# Nanobody design against a 3D domain-containing protein from Verrucomicrobiota

A lone lysine stood out at the binding site of this 3D domain-containing protein from Verrucomicrobiota, among strands rich in leucine and their neighboring loops. The binder was a 116-residue nanobody, numbered sequentially along its chain. All structures and binding effects here were computed, and only experiments could confirm them.

Target sequence: MKLRVARLVTCATLSILFVGCAGRSLPEYEDPLPRSQFMVVRTTAYTHTESDHRPYRNSSAAGTTLDSGPVRSAAADWARWPAGTIFLILATGRLYQVDDYGWALSGRNTIDLYCPSSAEMNDWGVRRVTIQILKWGDPWKSYRILRPRREYAHVRRMLDEIHNFY

Starting nanobody: QVQLVESGGGLVRTGGSLRLSCAASGSDSEDLLYKWYRQAPGLQREWIATIDPLNSVVYASSVEGRFTGSRENEETVYLYLNNLEPEDTAVYYCEVVDLDTLKSYWGQGTQVTVSS

In silico complex, binder last:
């Protein structure tokens, strides 16, 4: 974050990183789904080689390794599904733990599902599925993990929502 | 160390029924989730049912309406196989997932054979 042109960026914030593209707007906000054991959610898929996850290549945001074991990684808005949330996709019987987040997921009712290969990812596409929540994550543990990254707008939105929801 | 034993397989005629059992031992967790799979020779393992810690059961579409899962207790689940067809012939496996550790354990399987 260079400020040598800071005087020309009069509408911009200092500093911050902006990173991630300070000019990039957050996704359109969706009203949260009611908390329920069963939810119909929009899902997408990702794999460890996608550019959206390159900064986290070997670790999720919760500090776990991206994993295709018996419980796979998933990314979501942590105000809606706190880190550590475990869910089942009813159509496939697959188990997931929310252990990551991302810009495109902030303020959205979308869960991004880890797939171990590009072929599985492309086959999944975008679809709505029924999930069963088996265990809710801790929103205040999620808050603690997010707080050091509050310079990012998508993280601030999640932090604000955790305060409002919990 | 969790140990899993499946039992109840056998030979049955088309239209028959079997009850499979899956018994787990050695777990300290109360949050155990059980999954049933089957694998026919030369095919990939197929998920068929999940029994969660609260006794909710979810089925694959291939078996819904014919198979019924239930939990007797924290350490024992059943799978009732009804209206069996030759295509249901497979080794049936149980997996237990400890939702606290996110580790899973597998049994060695039980053979189900459905004759015409």
């Amino acid at each position: 974050m260079k400020l040598r042109v800071a005087r020309l960026v009069t509408c911009a914030t200092l500093s911050i990183l902006f990173v991630g593209c300070a000019g990039r707007s957050l996704p359109e906000y969706e009203d949260p789904l009611p908390r329920s054991q069963f939810m119909v959610v929009r899902t997408t898929a990702y794999t460890h080689t996608e550019s959206d996850h390159r900064p986290y290549r070997n670790s999720s945001a919760a500090g776990t390794t991206l994993d295709s074991g018996p419980v796979r990684s998933a990314a979501a808005d942590w105000a809606r599904w706190p880190a550590g949330t475990i869910f089942l996709i009813l159509a496939t019987g697959r188990l997931y733990q929310v252990d990551d987040y991302g810009w495109a997921l902030s303020g959205r009712n979308t869960i991004d599902l880890y797939c171990p290969s590009s072929a599985e990812m492309n086959d999944w596409g975008v679809r709505r599925v029924t999930i069963q929540i088996l265990k809710w994550g801790d929103p205040w543990k999620s808050y603690r993990i997010l707080r050091p990254r509050r310079e990012y707008a998508h993280v601030r939105r999640m932090l604000d929502e955790i305060h409002n929801f919990y | 160390q969790v140990q899993l034993v499946e039992s109840g397989g056998g030979l049955v005629r088309t239209g028959g029924s079997l009850r499979l059992s899956c018994a787990a031992s050695g777990s300290d967790s109360e949050d155990l989730l059980y999954k049933w799979y089957r694998q026919a020779p030369g095919l990939q393992r197929e998920w068929i049912a999940t029994i969660d810690p609260l006794n909710s059961v979810v089925y694959a579409s291939s078996v819904e309406g014919r198979f019924t899962g239930s939990r007797e207790n924290e350490e024992t689940v059943y799978l009732y196989l009804n209206n069996l067809e030759p295509e249901d012939t497979a080794v049936y496996y149980c997996e237990v997932v400890d939702l606290d550790t996110l580790k899973s354990y597998w049994g060695q399987g039980t053979q189900v054979t459905v004759s015409s």

That lysine, target Lys135, initially formed salt bridges with binder Asp31 and Asp100, while binder Leu33, Thr50, Val58 and Val97 lay against the target's leucines. Each step was made on, and compared with, the best design so far, called the parent sequence.

## 1. Glutamate in place of Thr50

With glutamate in place of Thr50, the model expected binding to fall. This CDR2 threonine had packed against target Leu88, whereas the variant could not be placed reliably. A long, charged side chain probably suited that nonpolar surface poorly, and the parent sequence stayed.

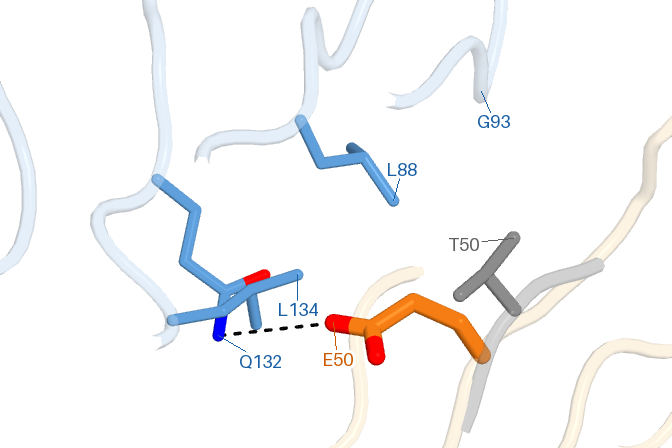
Glutamate in place of binder Thr50 near target Leu88, Gly93, Gln132 and Leu134, with the old side chain gray, the new one orange and target residues blue. Each close-up shows one of several predicted models, with close polar atoms joined by dashes; the description keeps to bonds found in a majority of the models.

## 2. Glutamate in place of Lys103

By the model's reckoning, the variant with glutamate in place of Lys103 bound about as well as the parent sequence. Either side chain at this CDR3 position only grazed target Pro70, which may explain why reversing the charge mattered so little. The substitution was not kept.

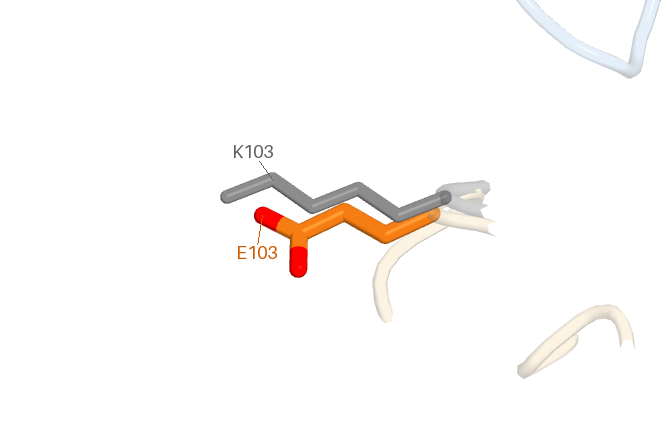
Glutamate in place of binder Lys103, with no target residue near enough to be drawn.

## 3. Aspartate in place of Ser104

Computationally, the binder carrying aspartate in place of Ser104 bound comparably to the parent sequence. Both residues rested against target Pro70, so this CDR3 position seemed to accept a small side chain with or without a charge. Serine remained.

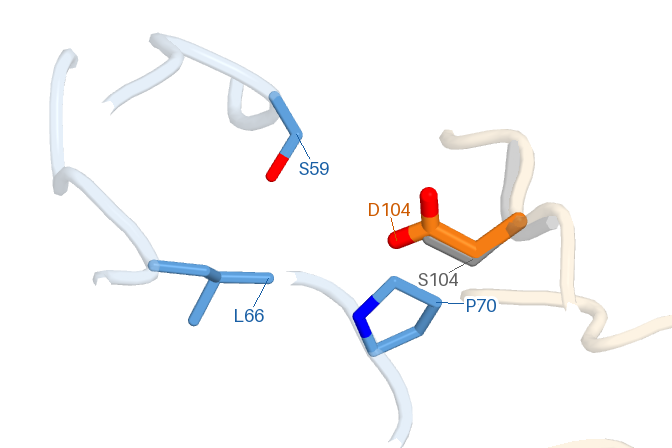
Aspartate in place of binder Ser104 near target Ser59, Leu66 and Pro70, with the old binder overlaid on the new pose.

## 4. Tyrosine in place of Val58, glutamate in place of Lys103, glycine in place of Ser104

Swapped in together, tyrosine in place of Val58, glutamate in place of Lys103 and glycine in place of Ser104 boosted predicted binding. In CDR2, Tyr58 preserved valine's packing on target Leu88 and Leu90 and added a hydrogen bond to Gln132, as a ring tipped with a hydroxyl can. Glu103 still skimmed target Pro70, while Gly104 only brushed Asn58, Ser59 and Pro70 of the target. Framework Trp47 also gained contact with target Ala91.

The tyrosine offered a plausible explanation, but it was not tested alone. All three substitutions entered the parent sequence.

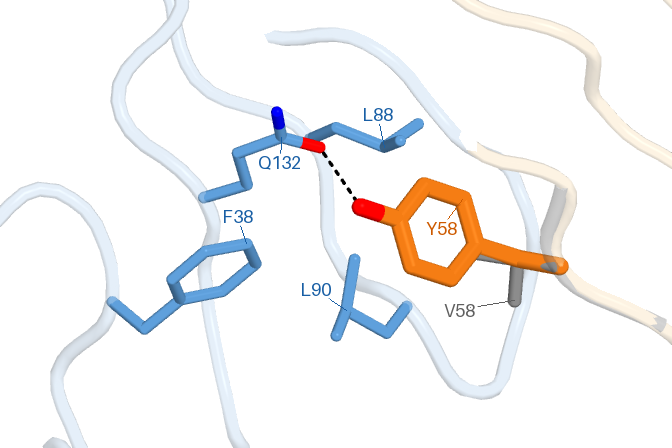
Tyrosine in place of binder Val58 near target Phe38, Leu88, Leu90 and Gln132, with the old binder overlaid on the new pose.

## 5. Serine in place of Leu99

With serine in place of Leu99, binding was tentatively predicted to be much reduced. The CDR3 leucine had packed against target Leu95 and Leu134, and no dependable pose emerged without it. Small, polar serine presumably could not cover those leucines, and it was discarded.

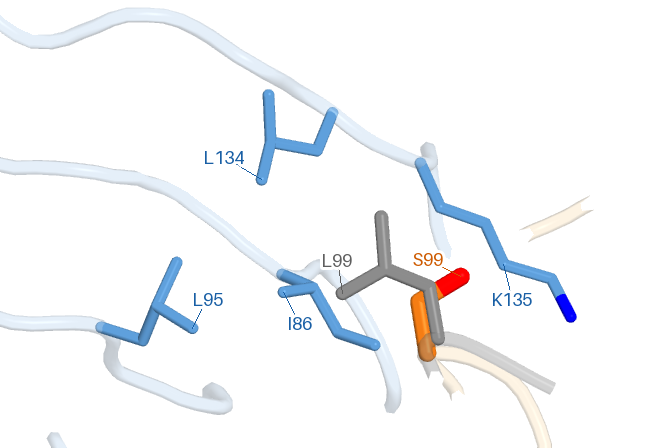
Serine in place of binder Leu99 near target Ile86, Leu95, Leu134 and Lys135.

## 6. Serine in place of Thr50

The computed effect of serine in place of Thr50 was strongly unfavorable. Serine retained the hydroxyl but lacked threonine's methyl group, and the pose became uncertain. Together with the glutamate result, this suggested that target Leu88 needed a compact, branched partner with some nonpolar surface. Threonine stayed.

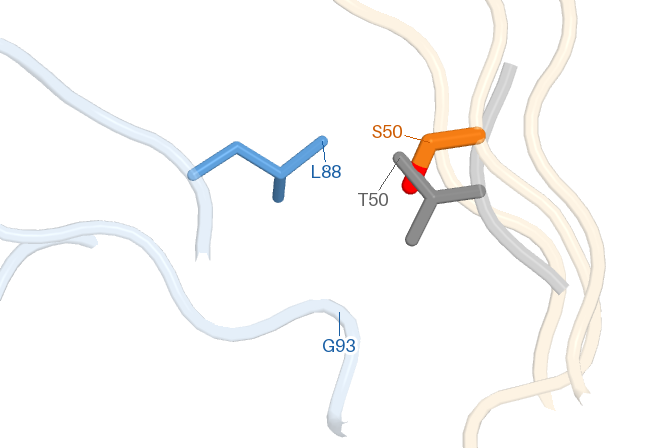
Serine in place of binder Thr50 near target Leu88 and Gly93.

## 7. Threonine in place of Lys35

For threonine in place of Lys35, the model expected binding to fall sharply. The CDR1 lysine had donated a hydrogen bond to the backbone of target Gly93. Threonine was probably too short to reach it, and the variant, which had no trustworthy pose, was dropped.

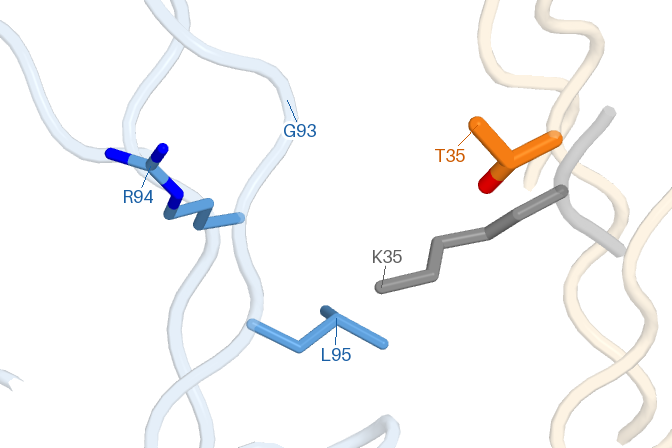
Threonine in place of binder Lys35 near target Gly93, Arg94 and Leu95.

## 8. Isoleucine in place of Asp31, glutamate in place of Leu33, serine in place of Leu99

By the model's reckoning, isoleucine in place of Asp31, glutamate in place of Leu33 and serine in place of Leu99 made a far weaker binder. In CDR1, Asp31 had paired with target Lys135 and Leu33 had lain against target Leu95; Leu99 had covered target Leu95 and Leu134. The variant could not be positioned with confidence. Ser99 alone had already caused a large predicted loss, so the cost of the other two remained unknown. None was kept.

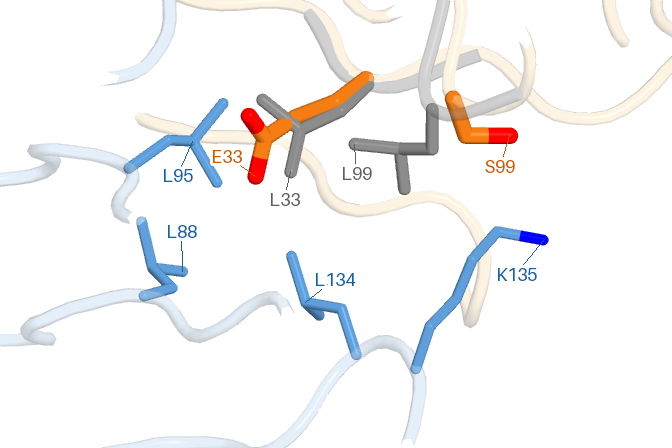
Serine in place of binder Leu99 and glutamate in place of Leu33 near target Leu88, Leu95, Leu134 and Lys135, with the variant overlaid on the earlier pose.

## 9. Glycine in place of Val97

Computationally, the binder carrying glycine in place of Val97 compared very unfavorably with the parent sequence. This CDR3 valine had contacted target Pro70 and Leu95, and its removal left no reliable pose. Glycine likely opened a gap and may have loosened the loop, so valine remained.

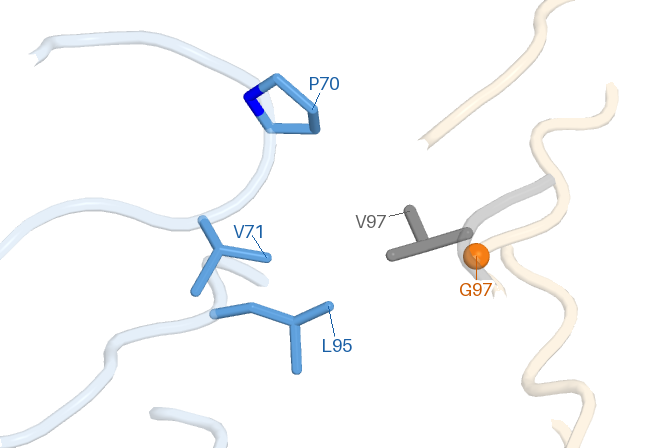
Glycine in place of binder Val97 near target Pro70, Val71 and Leu95.

## 10. Phenylalanine in place of Leu99

Swapped into the parent sequence, phenylalanine in place of Leu99 severely impaired predicted binding. Leucine's packing on target Leu95 and Leu134 gave way to an uncertain pose. Since a large nonpolar ring fared badly, as serine had, shape appeared to matter along with hydrophobicity. Leucine was retained.

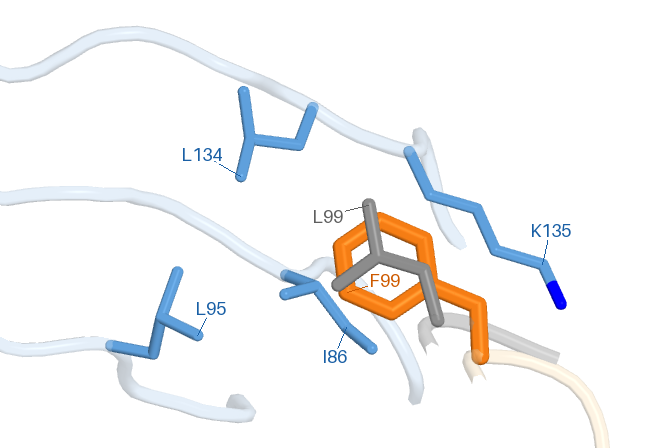
Phenylalanine in place of binder Leu99 near target Ile86, Leu95, Leu134 and Lys135.

## 11. Leucine in place of Asp28

With leucine in place of Asp28, binding was tentatively predicted to improve. Neither residue at this CDR1 position touched the target consistently, so the contacts did not explain the gain. Leu28 joined the parent sequence.

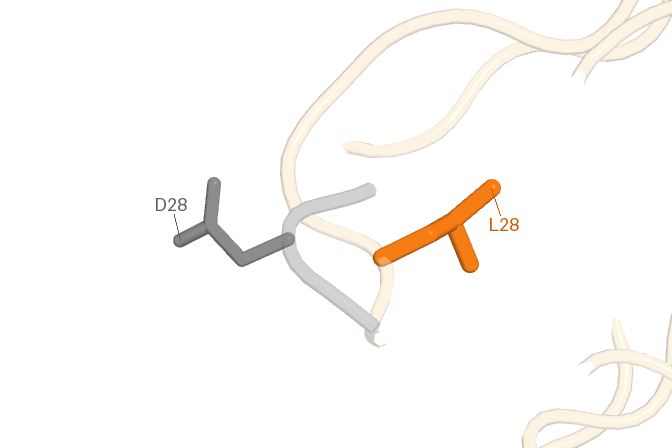
Leucine in place of binder Asp28, with no target residue near enough to be drawn.

## 12. Valine in place of Leu99

The computed effect of valine in place of Leu99 was strongly unfavorable. In the current parent sequence, leucine packed on target Leu134; valine did too, and also met Ile86, so no lost contact accounted for the drop. With smaller and larger replacements all faring badly, leucine's particular length and branching seemed important, and it stayed.

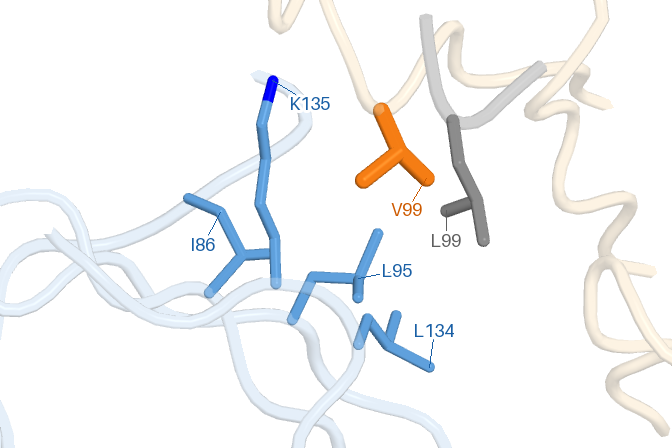
Valine in place of binder Leu99 near target Ile86, Leu95, Leu134 and Lys135.

## 13. Glutamine in place of Ser56

For glutamine in place of Ser56, the model expected binding to rise. The CDR2 serine had made no lasting contact, while the longer glutamine just reached target Phe38. Its length may have helped, though so light a touch was a thin explanation. Gln56 was carried forward.

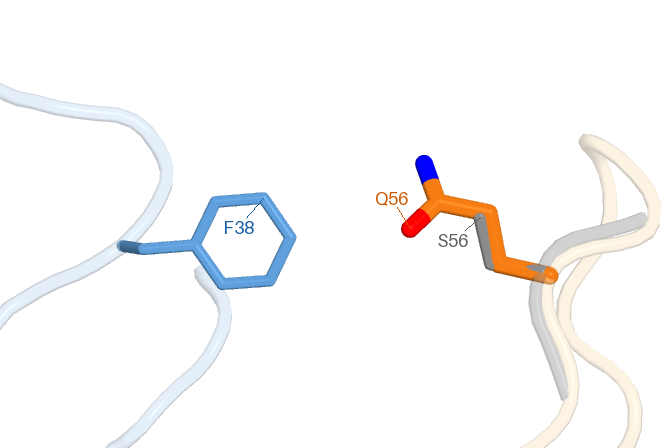
Glutamine in place of binder Ser56 near target Phe38, with the old binder overlaid on the new pose.

## 14. Threonine in place of Asp52

By the model's reckoning, threonine in place of Asp52 made a stronger binder than the parent sequence. The CDR2 aspartate had hydrogen-bonded to target Gln132, whereas threonine only grazed Leu88 and Gln132. Binder Gln56, however, now formed its own hydrogen bond to Gln132. The gain may have come from removing a charge beside a leucine while a neutral neighbor took over the polar contact. Thr52 was adopted.

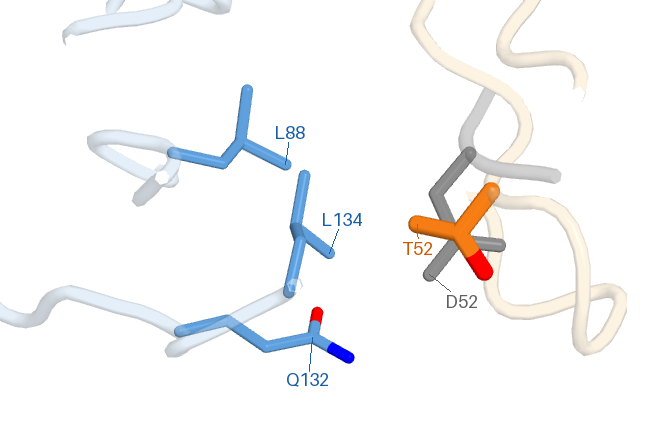
Threonine in place of binder Asp52 near target Leu88, Gln132 and Leu134.

## 15. Leucine in place of Gly104

Computationally, the binder carrying leucine in place of Gly104 bound far less favorably than the parent sequence. Leucine pressed against target Pro70, which glycine had only brushed, but binder Val97 lost its own contact with that proline. Serine and aspartate had fitted here earlier, so the bulkier nonpolar side chain probably disturbed the neighboring packing. Glycine stayed.

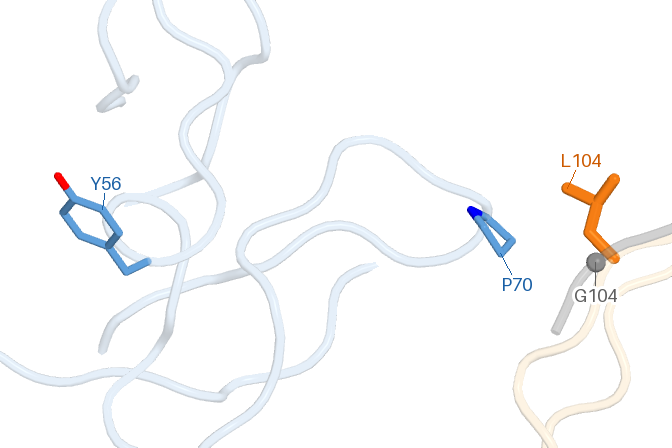
Leucine in place of binder Gly104 near target Tyr56 and Pro70.

## 16. Threonine in place of Lys35, leucine in place of Thr52, asparagine in place of Tyr105

Swapped in together, threonine in place of Lys35, leucine in place of Thr52 and asparagine in place of Tyr105 impaired predicted binding. Position 35 lost its hydrogen bond to the target's Gly93 backbone and its packing on Leu95. Leu52 lightly touched target Leu88, Gln132 and now Leu134, while CDR3 position 105 made no steady contact in either form. Elsewhere, binder Glu95 settled against target Pro70, and binder Arg45 came near the like charge of target Arg94.

Losing the lysine was a likely contributor, given step 7, although the other effects could not be separated. The parent sequence stood.

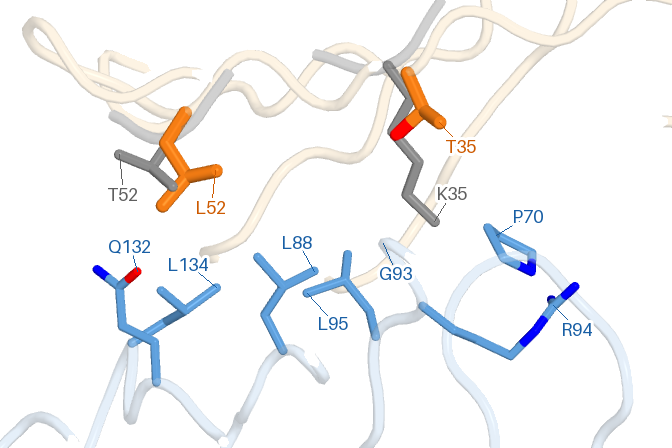
Threonine in place of binder Lys35 and leucine in place of Thr52 near target Leu88, Gly93, Arg94, Leu95, Gln132 and Leu134.

## 17. Serine in place of Gly104

With serine in place of Gly104, binding was tentatively predicted to be unchanged. Restoring the original residue turned a glancing contact with target Pro70 back into packing, to no clear benefit. This suggested that glycine had contributed little in step 4, though it remained in the parent sequence.

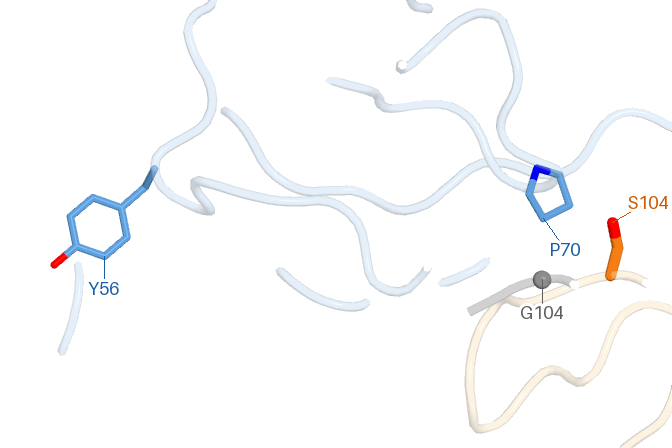
Serine in place of binder Gly104 near target Tyr56 and Pro70.

## 18. Glutamate in place of Asp31

The computed effect of glutamate in place of Asp31 was essentially neutral. The longer side chain lost the salt bridge to target Lys135 and found no other steady partner. That bridge therefore seemed dispensable, perhaps because binder Asp100 also paired with the lysine. Aspartate was kept.

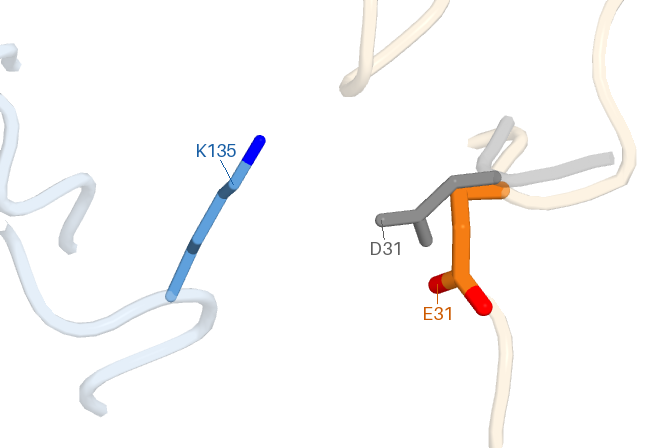
Glutamate in place of binder Asp31 near target Lys135.

## The best design

The best design came from step 14 and carried Leu28, Thr52, Gln56, Tyr58, Glu103 and Gly104. It was predicted to bind far better than the starting nanobody, with a confidently modelled interface.

Final nanobody: QVQLVESGGGLVRTGGSLRLSCAASGSLSEDLLYKWYRQAPGLQREWIATITPLNQVYYASSVEGRFTGSRENEETVYLYLNNLEPEDTAVYYCEVVDLDTLEGYWGQGTQVTVSS

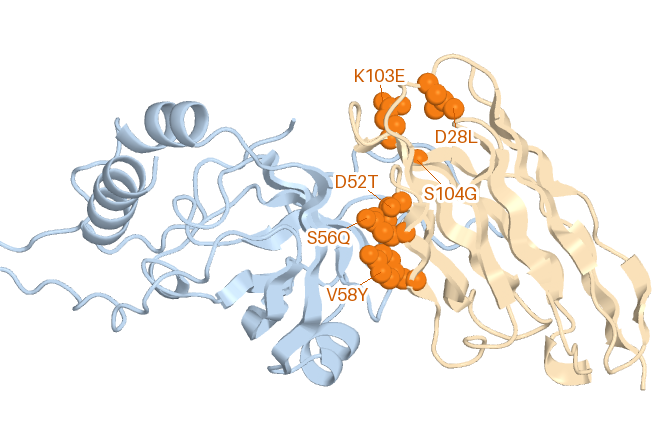
The whole final complex, with the target pale blue, the binder pale orange and side chains that differ from the start as orange spheres.

## What this target wanted from a binder

The predictions favored closely fitted side chains over the target's nonpolar surface: binder Thr50 on Leu88, Val97 on Pro70 and Leu95, and Leu99 on Leu134, with its backbone hydrogen-bonded to Lys135. Binder Leu33, Trp47 and Leu102 extended this packing but were never varied alone.

Among polar contacts, they favored a long lysine at binder position 35 reaching the target's Gly93 backbone. The preferred CDR2 had neutral threonine at 52, with Gln56 and Tyr58 hydrogen-bonding to target Gln132. Binder Asp31 and Asp100 paired with target Lys135, although the Asp31 bridge appeared optional. Leucine was favored at 28 for unexplained reasons, and 103 tolerated either charge.

The predictions argued against shortening binder Lys35, stripping the side chain from Val97, shrinking or charging Thr50, making Leu99 smaller or larger, and placing a bulky nonpolar residue at 104.